# Fitting a helical minibinder to a protein adenylyltransferase

This site on a protein adenylyltransferase posed a mixed chemical problem. Leucine-rich helices lay alongside acidic side chains and a histidine-bearing loop, so an 88-residue minibinder faced both greasy surface and polar groups that are costly to strip of water. All structures and binding effects described here are computed predictions, not experimental findings.

Target sequence: MNINEIKRKILPILLKYNVKKASIFGSYARGEQKETSDIDILVEFGEGKSLLDLVRLKYELEEVLGKKVDILTYNSIHPLLKERILNEAVNIL

Starting binder sequence: MSEEEKEELARMGRKFLRENPDVASEELRRKAKGPPEEFLDALARHFAKNEEAMDRFMYFLSENGKDDLILLVSKRYMRAKEEELASQ

A model of the two together, with the target as the first chain:
């Protein structure tokens, strides 16, 4: 599964959750993914979203992709990771 | 997470607790003697309740040349937050 296929499958769900920005990072962004690799996604929610919404989003994405998904928010990126993750991130929303 | 990465993160976690005893709760000390996965889960649950401790651990990893492990801590932290929410 490549980034374009991931984007096509998840974009309707991202819009349903009022996600304002989304990117893929990690191995899928670098083209180094293995069969067992998690899909790493950055999101920015709109106003009024909570940790519960993030959990719900994660499970819906995992269901449609058939793979484990790790979600970070742009606000939750630790400063030590920020430059590395943002430099490799591929925008999908 | 590879088994090698898991073992290395556990070793760094044990070193961190020894050098920062104010972070080392009784649960963390007990779990540090056990399996790496169980220890790392306990550590992540602790960090979910104490972001200052997590921040100190992140910088500790960087100071010890383990920047590659910082993302793994972030992922476990988020999982612990999710689990805490589900238990309410």
């Amino acid at each position: 599964m490549n980034i374009n296929e991931i984007k096509r499958k998840i974009l309707p769900i991202l819009l349903k959750y009022n996600v304002k920005k989304a990117s893929i990072f990690g191995s899928y962004a670098r083209g180094e993914q293995k069969e067992t690799s998690d899909i790493d996604i950055l999101v920015e929610f709109g106003e009024g979203k909570s940790l519960l919404d993030l959990v719900r989003l994660k499970y819906e994405l995992e269901e449609v992709l058939g793979k484990k998904v790790d979600i970070l928010t742009y606000n939750s990126i630790h400063p030590l990771l920020k430059e590395r993750i943002l430099n490799e991130a591929v925008n999908i929303l | 997470m590879s088994e090698e990465e898991k073992e290395e993160l556990a070793r760094m976690g044990r070193k961190f607790l020894r050098e920062n005893p104010d972070v080392a709760s009784e649960e963390l000390r007990r779990k540090a003697k056990g399996p790496p996965e169980e220890f790392l889960d306990a550590l992540a649950r602790h960090f979910a309740k104490n972001e200052e401790a997590m921040d100190r651990f992140m910088y500790f990893l960087s100071e010890n040349g383990k920047d590659d492990l910082i993302l793994l801590v972030s992922k476990r932290y988020m999982r612990a937050k999710e689990e805490e929410l589900a238990s309410q």

Each round mutated the best binder so far, called the parent.

## The histidine loop and its neighboring helix

Round 1 made D55→Y in binder helix 4. The starting design could not be placed reliably on the target, so D55 had no assignable contacts. The variant ranked lower and was set aside. Its placement was also uncertain, leaving no structural explanation.

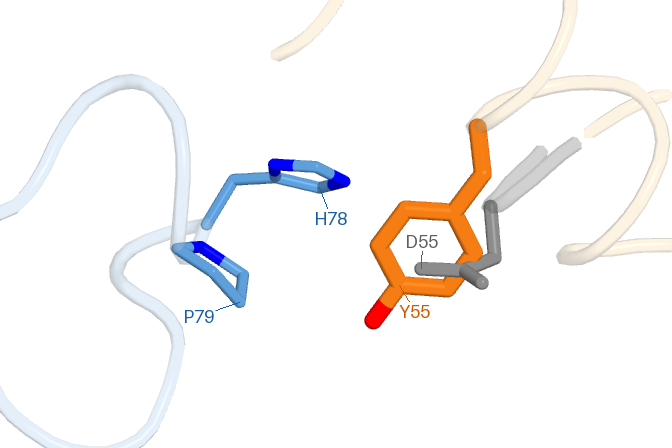
D55→Y near target H78 and P79, with the old side chain gray, the new one orange and target residues blue. In every panel, a dashed line is a polar contact in that particular model; only those that persist from model to model count as bonds in the text.

Round 2 made I70→L in binder helix 5, again with no defined partners for the old residue. The modelled interface improved greatly, and this design became the parent. The binder now had a well-defined position, with L70 against target L80 and L81. Moving the branch one carbon outward probably fitted those leucines better, and leucine is also more comfortable in a helix.

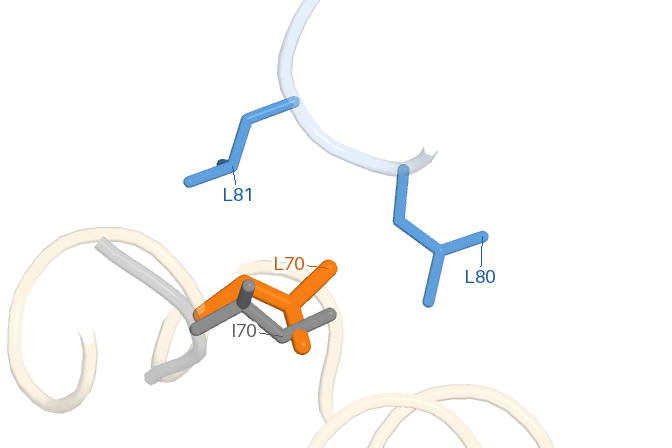
I70→L beside target L80 and L81.

In round 3, D67→E lengthened a side chain that only grazed target R84. The ranking hardly moved, and the parent stayed. Glutamate made the same marginal contact, suggesting that extra reach offered little here.

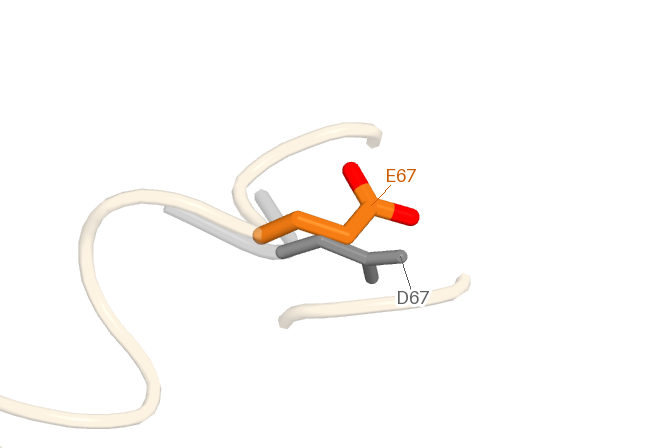
D67→E, with no target residue near enough to be shown.

## The acidic strands

Round 4 tested K75→H, replacing a lysine that formed salt bridges with target D40 and D70 and lay against the latter. The mutation was expected to reduce affinity and was dropped. Histidine still touched target D70 and hydrogen-bonded to D40. The salt bridges were gone, but the cost may instead have come from fitting a rigid ring among these aspartates.

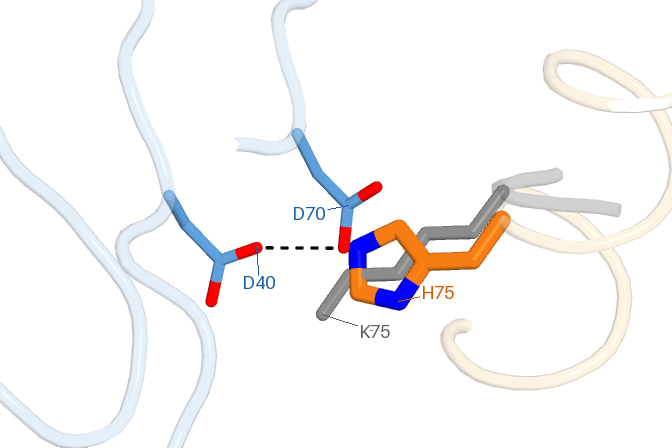
K75→H facing target D40 and D70.

## Around target H78, L80 and L81

Round 5 made L70→M at the leucine resting on target L80 and L81. It came out behind in the prediction, so leucine remained. Methionine reached the same partners; its flexible, unbranched chain perhaps filled the space less snugly.

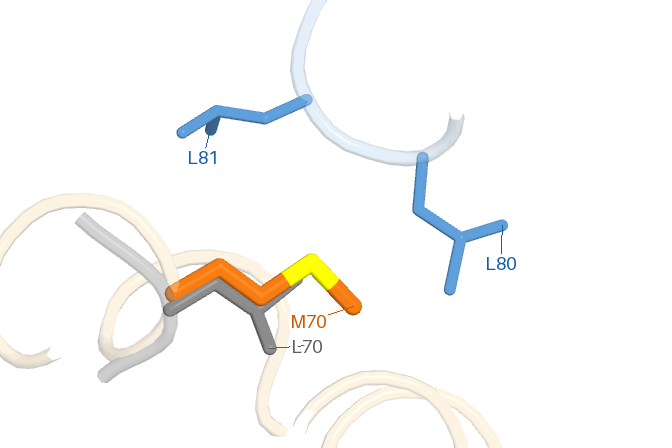
L70→M with target L80 and L81.

Round 6 combined D55→R and L85→M. In the parent, D55 hydrogen-bonded to target H78, while L85 lay against target L51 and L52. The pair ranked far lower and was discarded. The binder no longer had a dependable position. Replacing the histidine's small acidic partner with a long cation was a plausible cause, although the mutations were not separated.

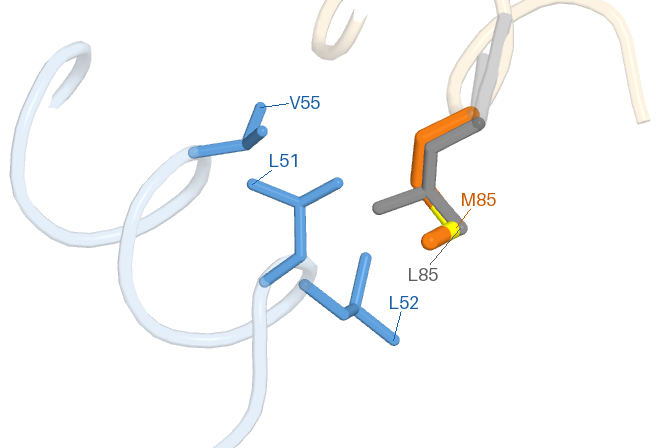
L85→M near target L51, L52 and V55.

In round 7, M58→V shortened a helix 4 residue that leaned on target H78 and L81. The modelled interface deteriorated sharply, and methionine was kept. No reliable arrangement of the complex emerged. Valine probably could not span the gap, and its β-branch may also have strained the helix.

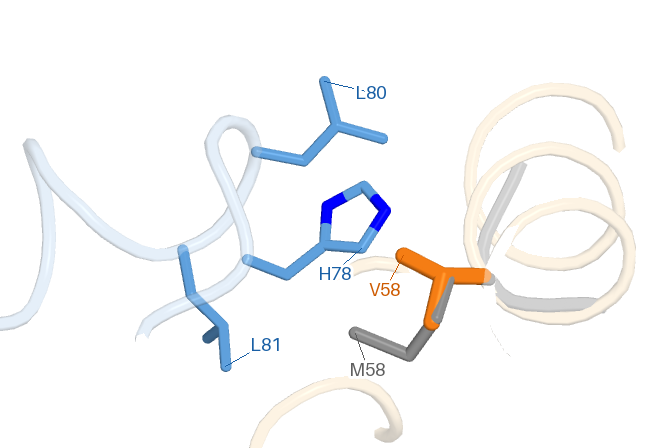
M58→V near target H78, L80 and L81.

## Between strand and loop

Round 8 introduced S74→W where the serine just brushed target L72 and L81. The variant ranked level with the parent and was not adopted. Tryptophan made fuller contact with target L72, H78 and L81, so simply covering more surface was apparently not enough.

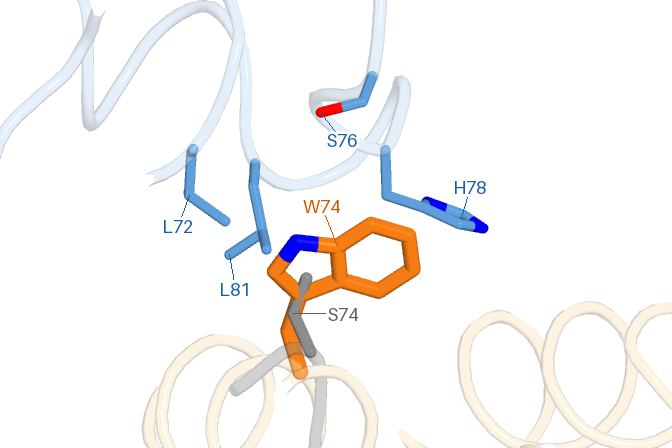
S74→W among target L72, S76, H78 and L81.

Round 9 changed the same lightly engaged serine with S74→Q. This mutation was expected to enhance affinity and was carried forward. Glutamine lay against target L72 and L81 and hydrogen-bonded to the backbone of target S76 and H78. It likely suited both sides of this spot, offering methylenes to the leucines and an amide to the loop.

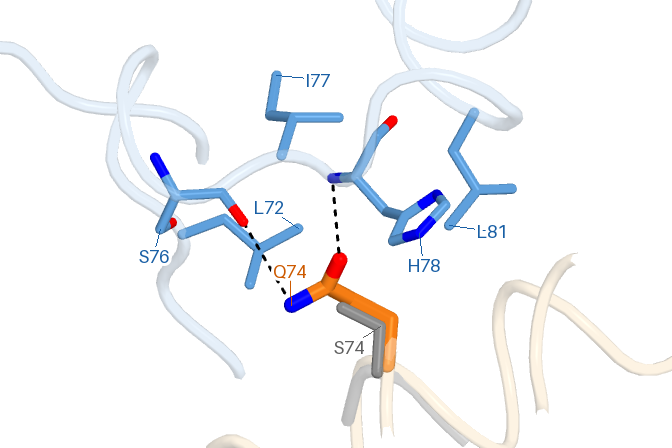
S74→Q with target L72, S76, I77, H78 and L81.

Round 10 made Q74→I, replacing that link to the target's leucines and loop backbone. The design fell far behind in the prediction, and glutamine stayed. Isoleucine touched only target L72. Shorter and without a polar tip, it presumably left the loop's backbone groups unpartnered while also losing the reach to target L81.

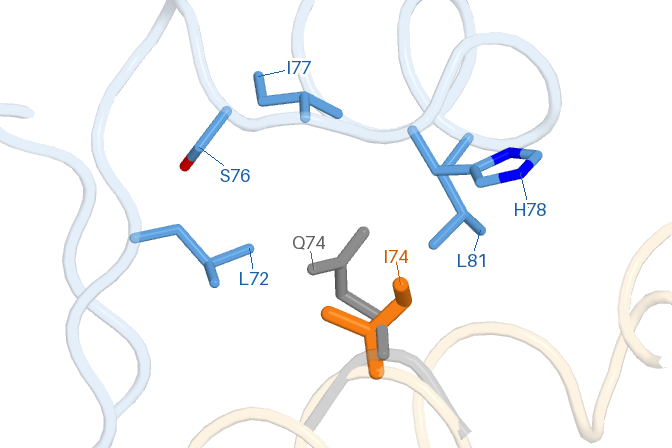
Q74→I with target L72, S76, I77, H78 and L81.

## Along binder helix 5 and beside it

Round 11 paired E82→Y with L85→M. The glutamate touched target V55 and formed a salt bridge with K58, and the leucine met target L51 and L52. Predicted affinity was essentially unchanged, so neither mutation was kept. Tyrosine spread over target L51, L54, V55 and K58 and hydrogen-bonded to the backbone of target I71, while methionine contacted target L51, L52 and V55. These gains may have been offset by the lost salt bridge or the cost of ordering methionine.

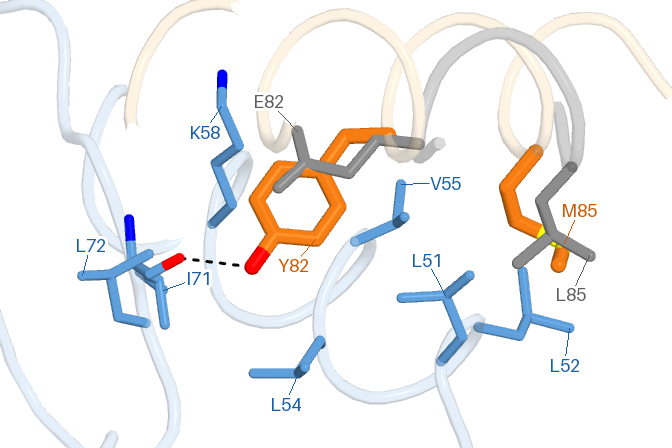
E82→Y and L85→M near target L51, L52, L54, V55, K58 and I71.

Round 12 combined D67→E and K81→R, at residues that skimmed target R84 and L51, respectively. The modelled interface held steady, and the parent was retained. E67 made a backbone hydrogen bond to target R84, and R81 still only skimmed target L51. Both swaps preserved charge and were probably too peripheral to matter.

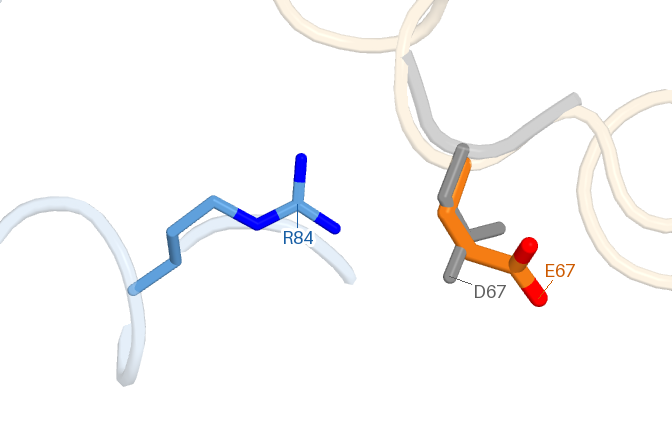
D67→E beside target R84.

In round 13, L70→F put a ring where leucine met target L80 and L81. It ranked lower and was not retained. Phenylalanine kept those partners, but binder M58 lost its contact with target L81. The larger side chain seemed to have disturbed the packing next door.

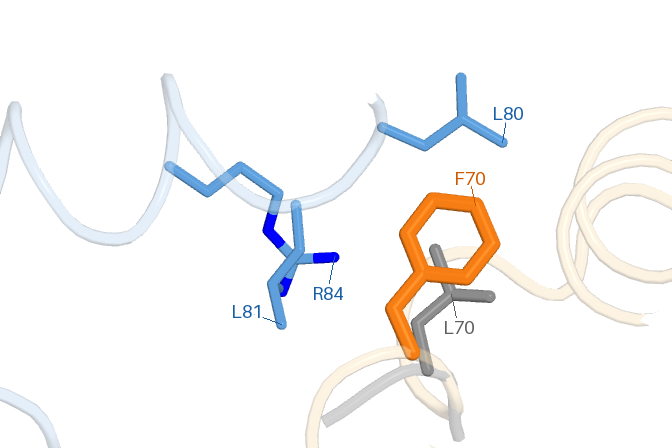
L70→F with target L80, L81 and R84.

Round 14 brought together M54→F and E82→L. M54, in helix 4, had no persistent target contact, whereas E82 touched target V55 and paired with K58. The combination came out ahead in the prediction and became the parent. F54 rested on target H78, and L82 on target L54 and V55. A ring against the histidine and an aliphatic group on the hydrophobic helix could each have helped, despite the lost salt bridge, but neither could be credited alone.

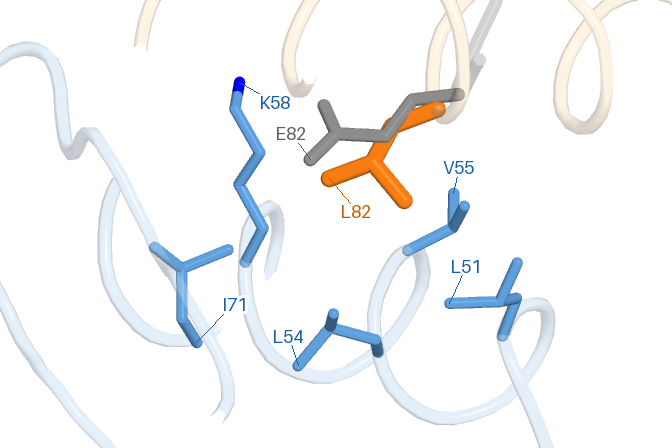
E82→L near target L51, L54, V55, K58 and I71.

Round 15 joined L70→F with L85→D. In this parent, L70 contacted target L80 and L81, and L85 contacted target L51. The pair was expected to reduce affinity substantially and was dropped. Both new residues kept those partners and binder A86 gained target V55, but binder M58 again lost target L81. A carboxylate against leucine probably added a desolvation penalty to the phenylalanine's cost, though the parent had changed since round 13.

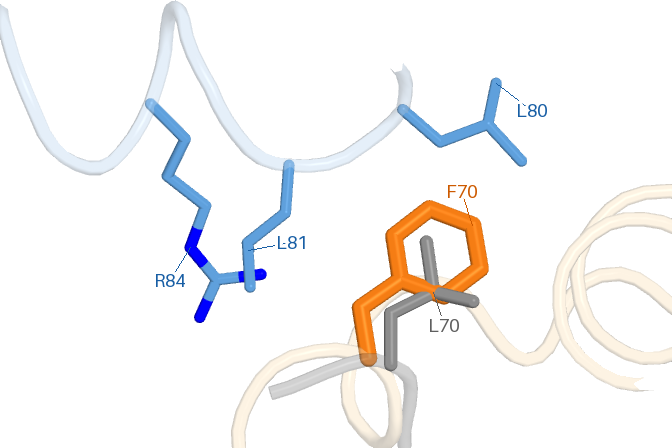
L70→F near target L80, L81 and R84.

## The charged side chains of the site

Round 16 used D67→N to neutralize the aspartate at the fringe of target R84. It ranked about the same, leaving the parent in place. Asparagine made a backbone hydrogen bond to that arginine. Together with the glutamate variants, this suggested that charge mattered little at position 67.

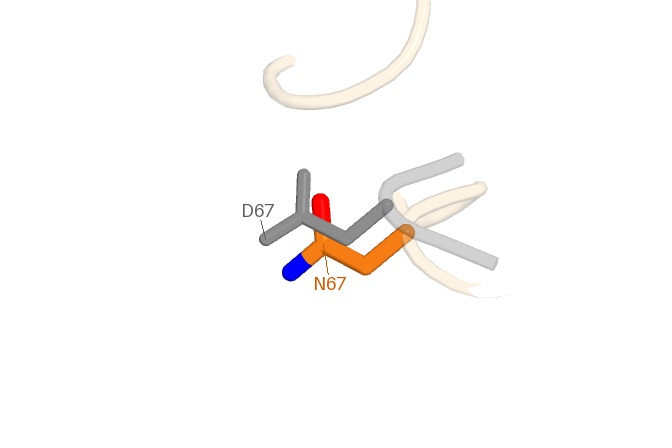
D67→N, with no target residue close enough to appear.

Round 17 made K75→N at the lysine that bridged to target D40 and D70. The prediction put it neither ahead nor behind, and lysine was kept. Asparagine hydrogen-bonded to target D40 and lay against D70, while binder R79 came near the like-charged target K68. The lysine's salt bridges thus seemed dispensable in this parent. Histidine had made similar contacts yet ranked lower, so the difference may have lain in its shape or in the earlier parent.

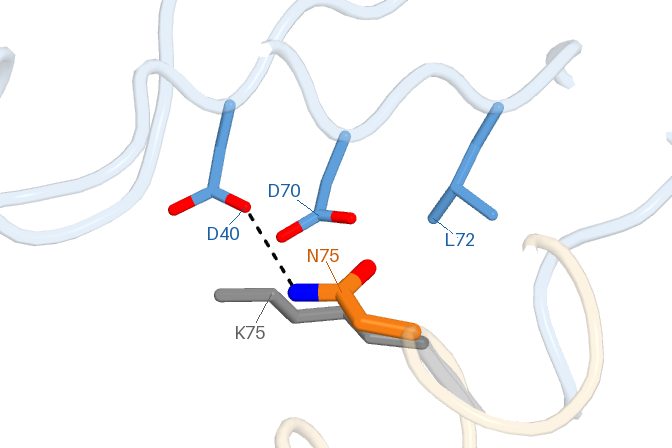
K75→N with target D40, D70 and L72.

## What the target wants from a binder

The best design was the one from round 14. It carried M54→F, I70→L, S74→Q and E82→L, ranked far higher than the start, and had a confidently predicted interface.

Final binder sequence: MSEEEKEELARMGRKFLRENPDVASEELRRKAKGPPEEFLDALARHFAKNEEAFDRFMYFLSENGKDDLLLLVQKRYMRAKLEELASQ

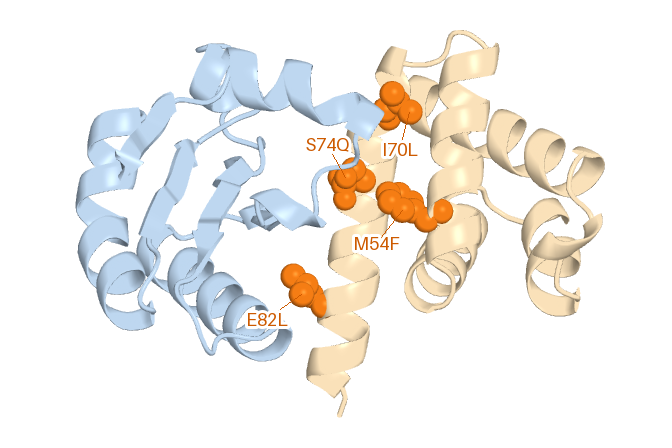
The final complex, with the target pale blue, the binder pale orange and side chains that differ from the start as orange spheres.

The predictions favored close packing around target H78, L80 and L81. Binder F54, M58 and Y59 surrounded the histidine, and D55 hydrogen-bonded to it. Binder L70 covered target L80 and L81, and binder L71 met target F25 and L81. Shape counted here: leucine ranked above isoleucine, methionine and phenylalanine at 70, and methionine far above valine at 58. Position 74 did best with glutamine, which could both touch the leucines and hydrogen-bond to the loop backbone.

Farther along, binder K75 and R79 answered the target's acidic D38, D40 and D70, although a small neutral amide was tolerated at 75. Binder M78, L82 and L85 laid a hydrophobic stripe over target L72, L54, V55 and L51. Conservative changes at binder positions 67 and 81 made little difference.

The predictions disfavored the β-branched residues tried at binder positions 58, 70 and 74, as well as histidine at 75 and tyrosine at 55. Arginine at 55 and aspartate at 85 were also suspect, though each appeared only alongside another mutation. Overall, they favored side chains matched to the local shape and polarity over those that merely touched more of the target.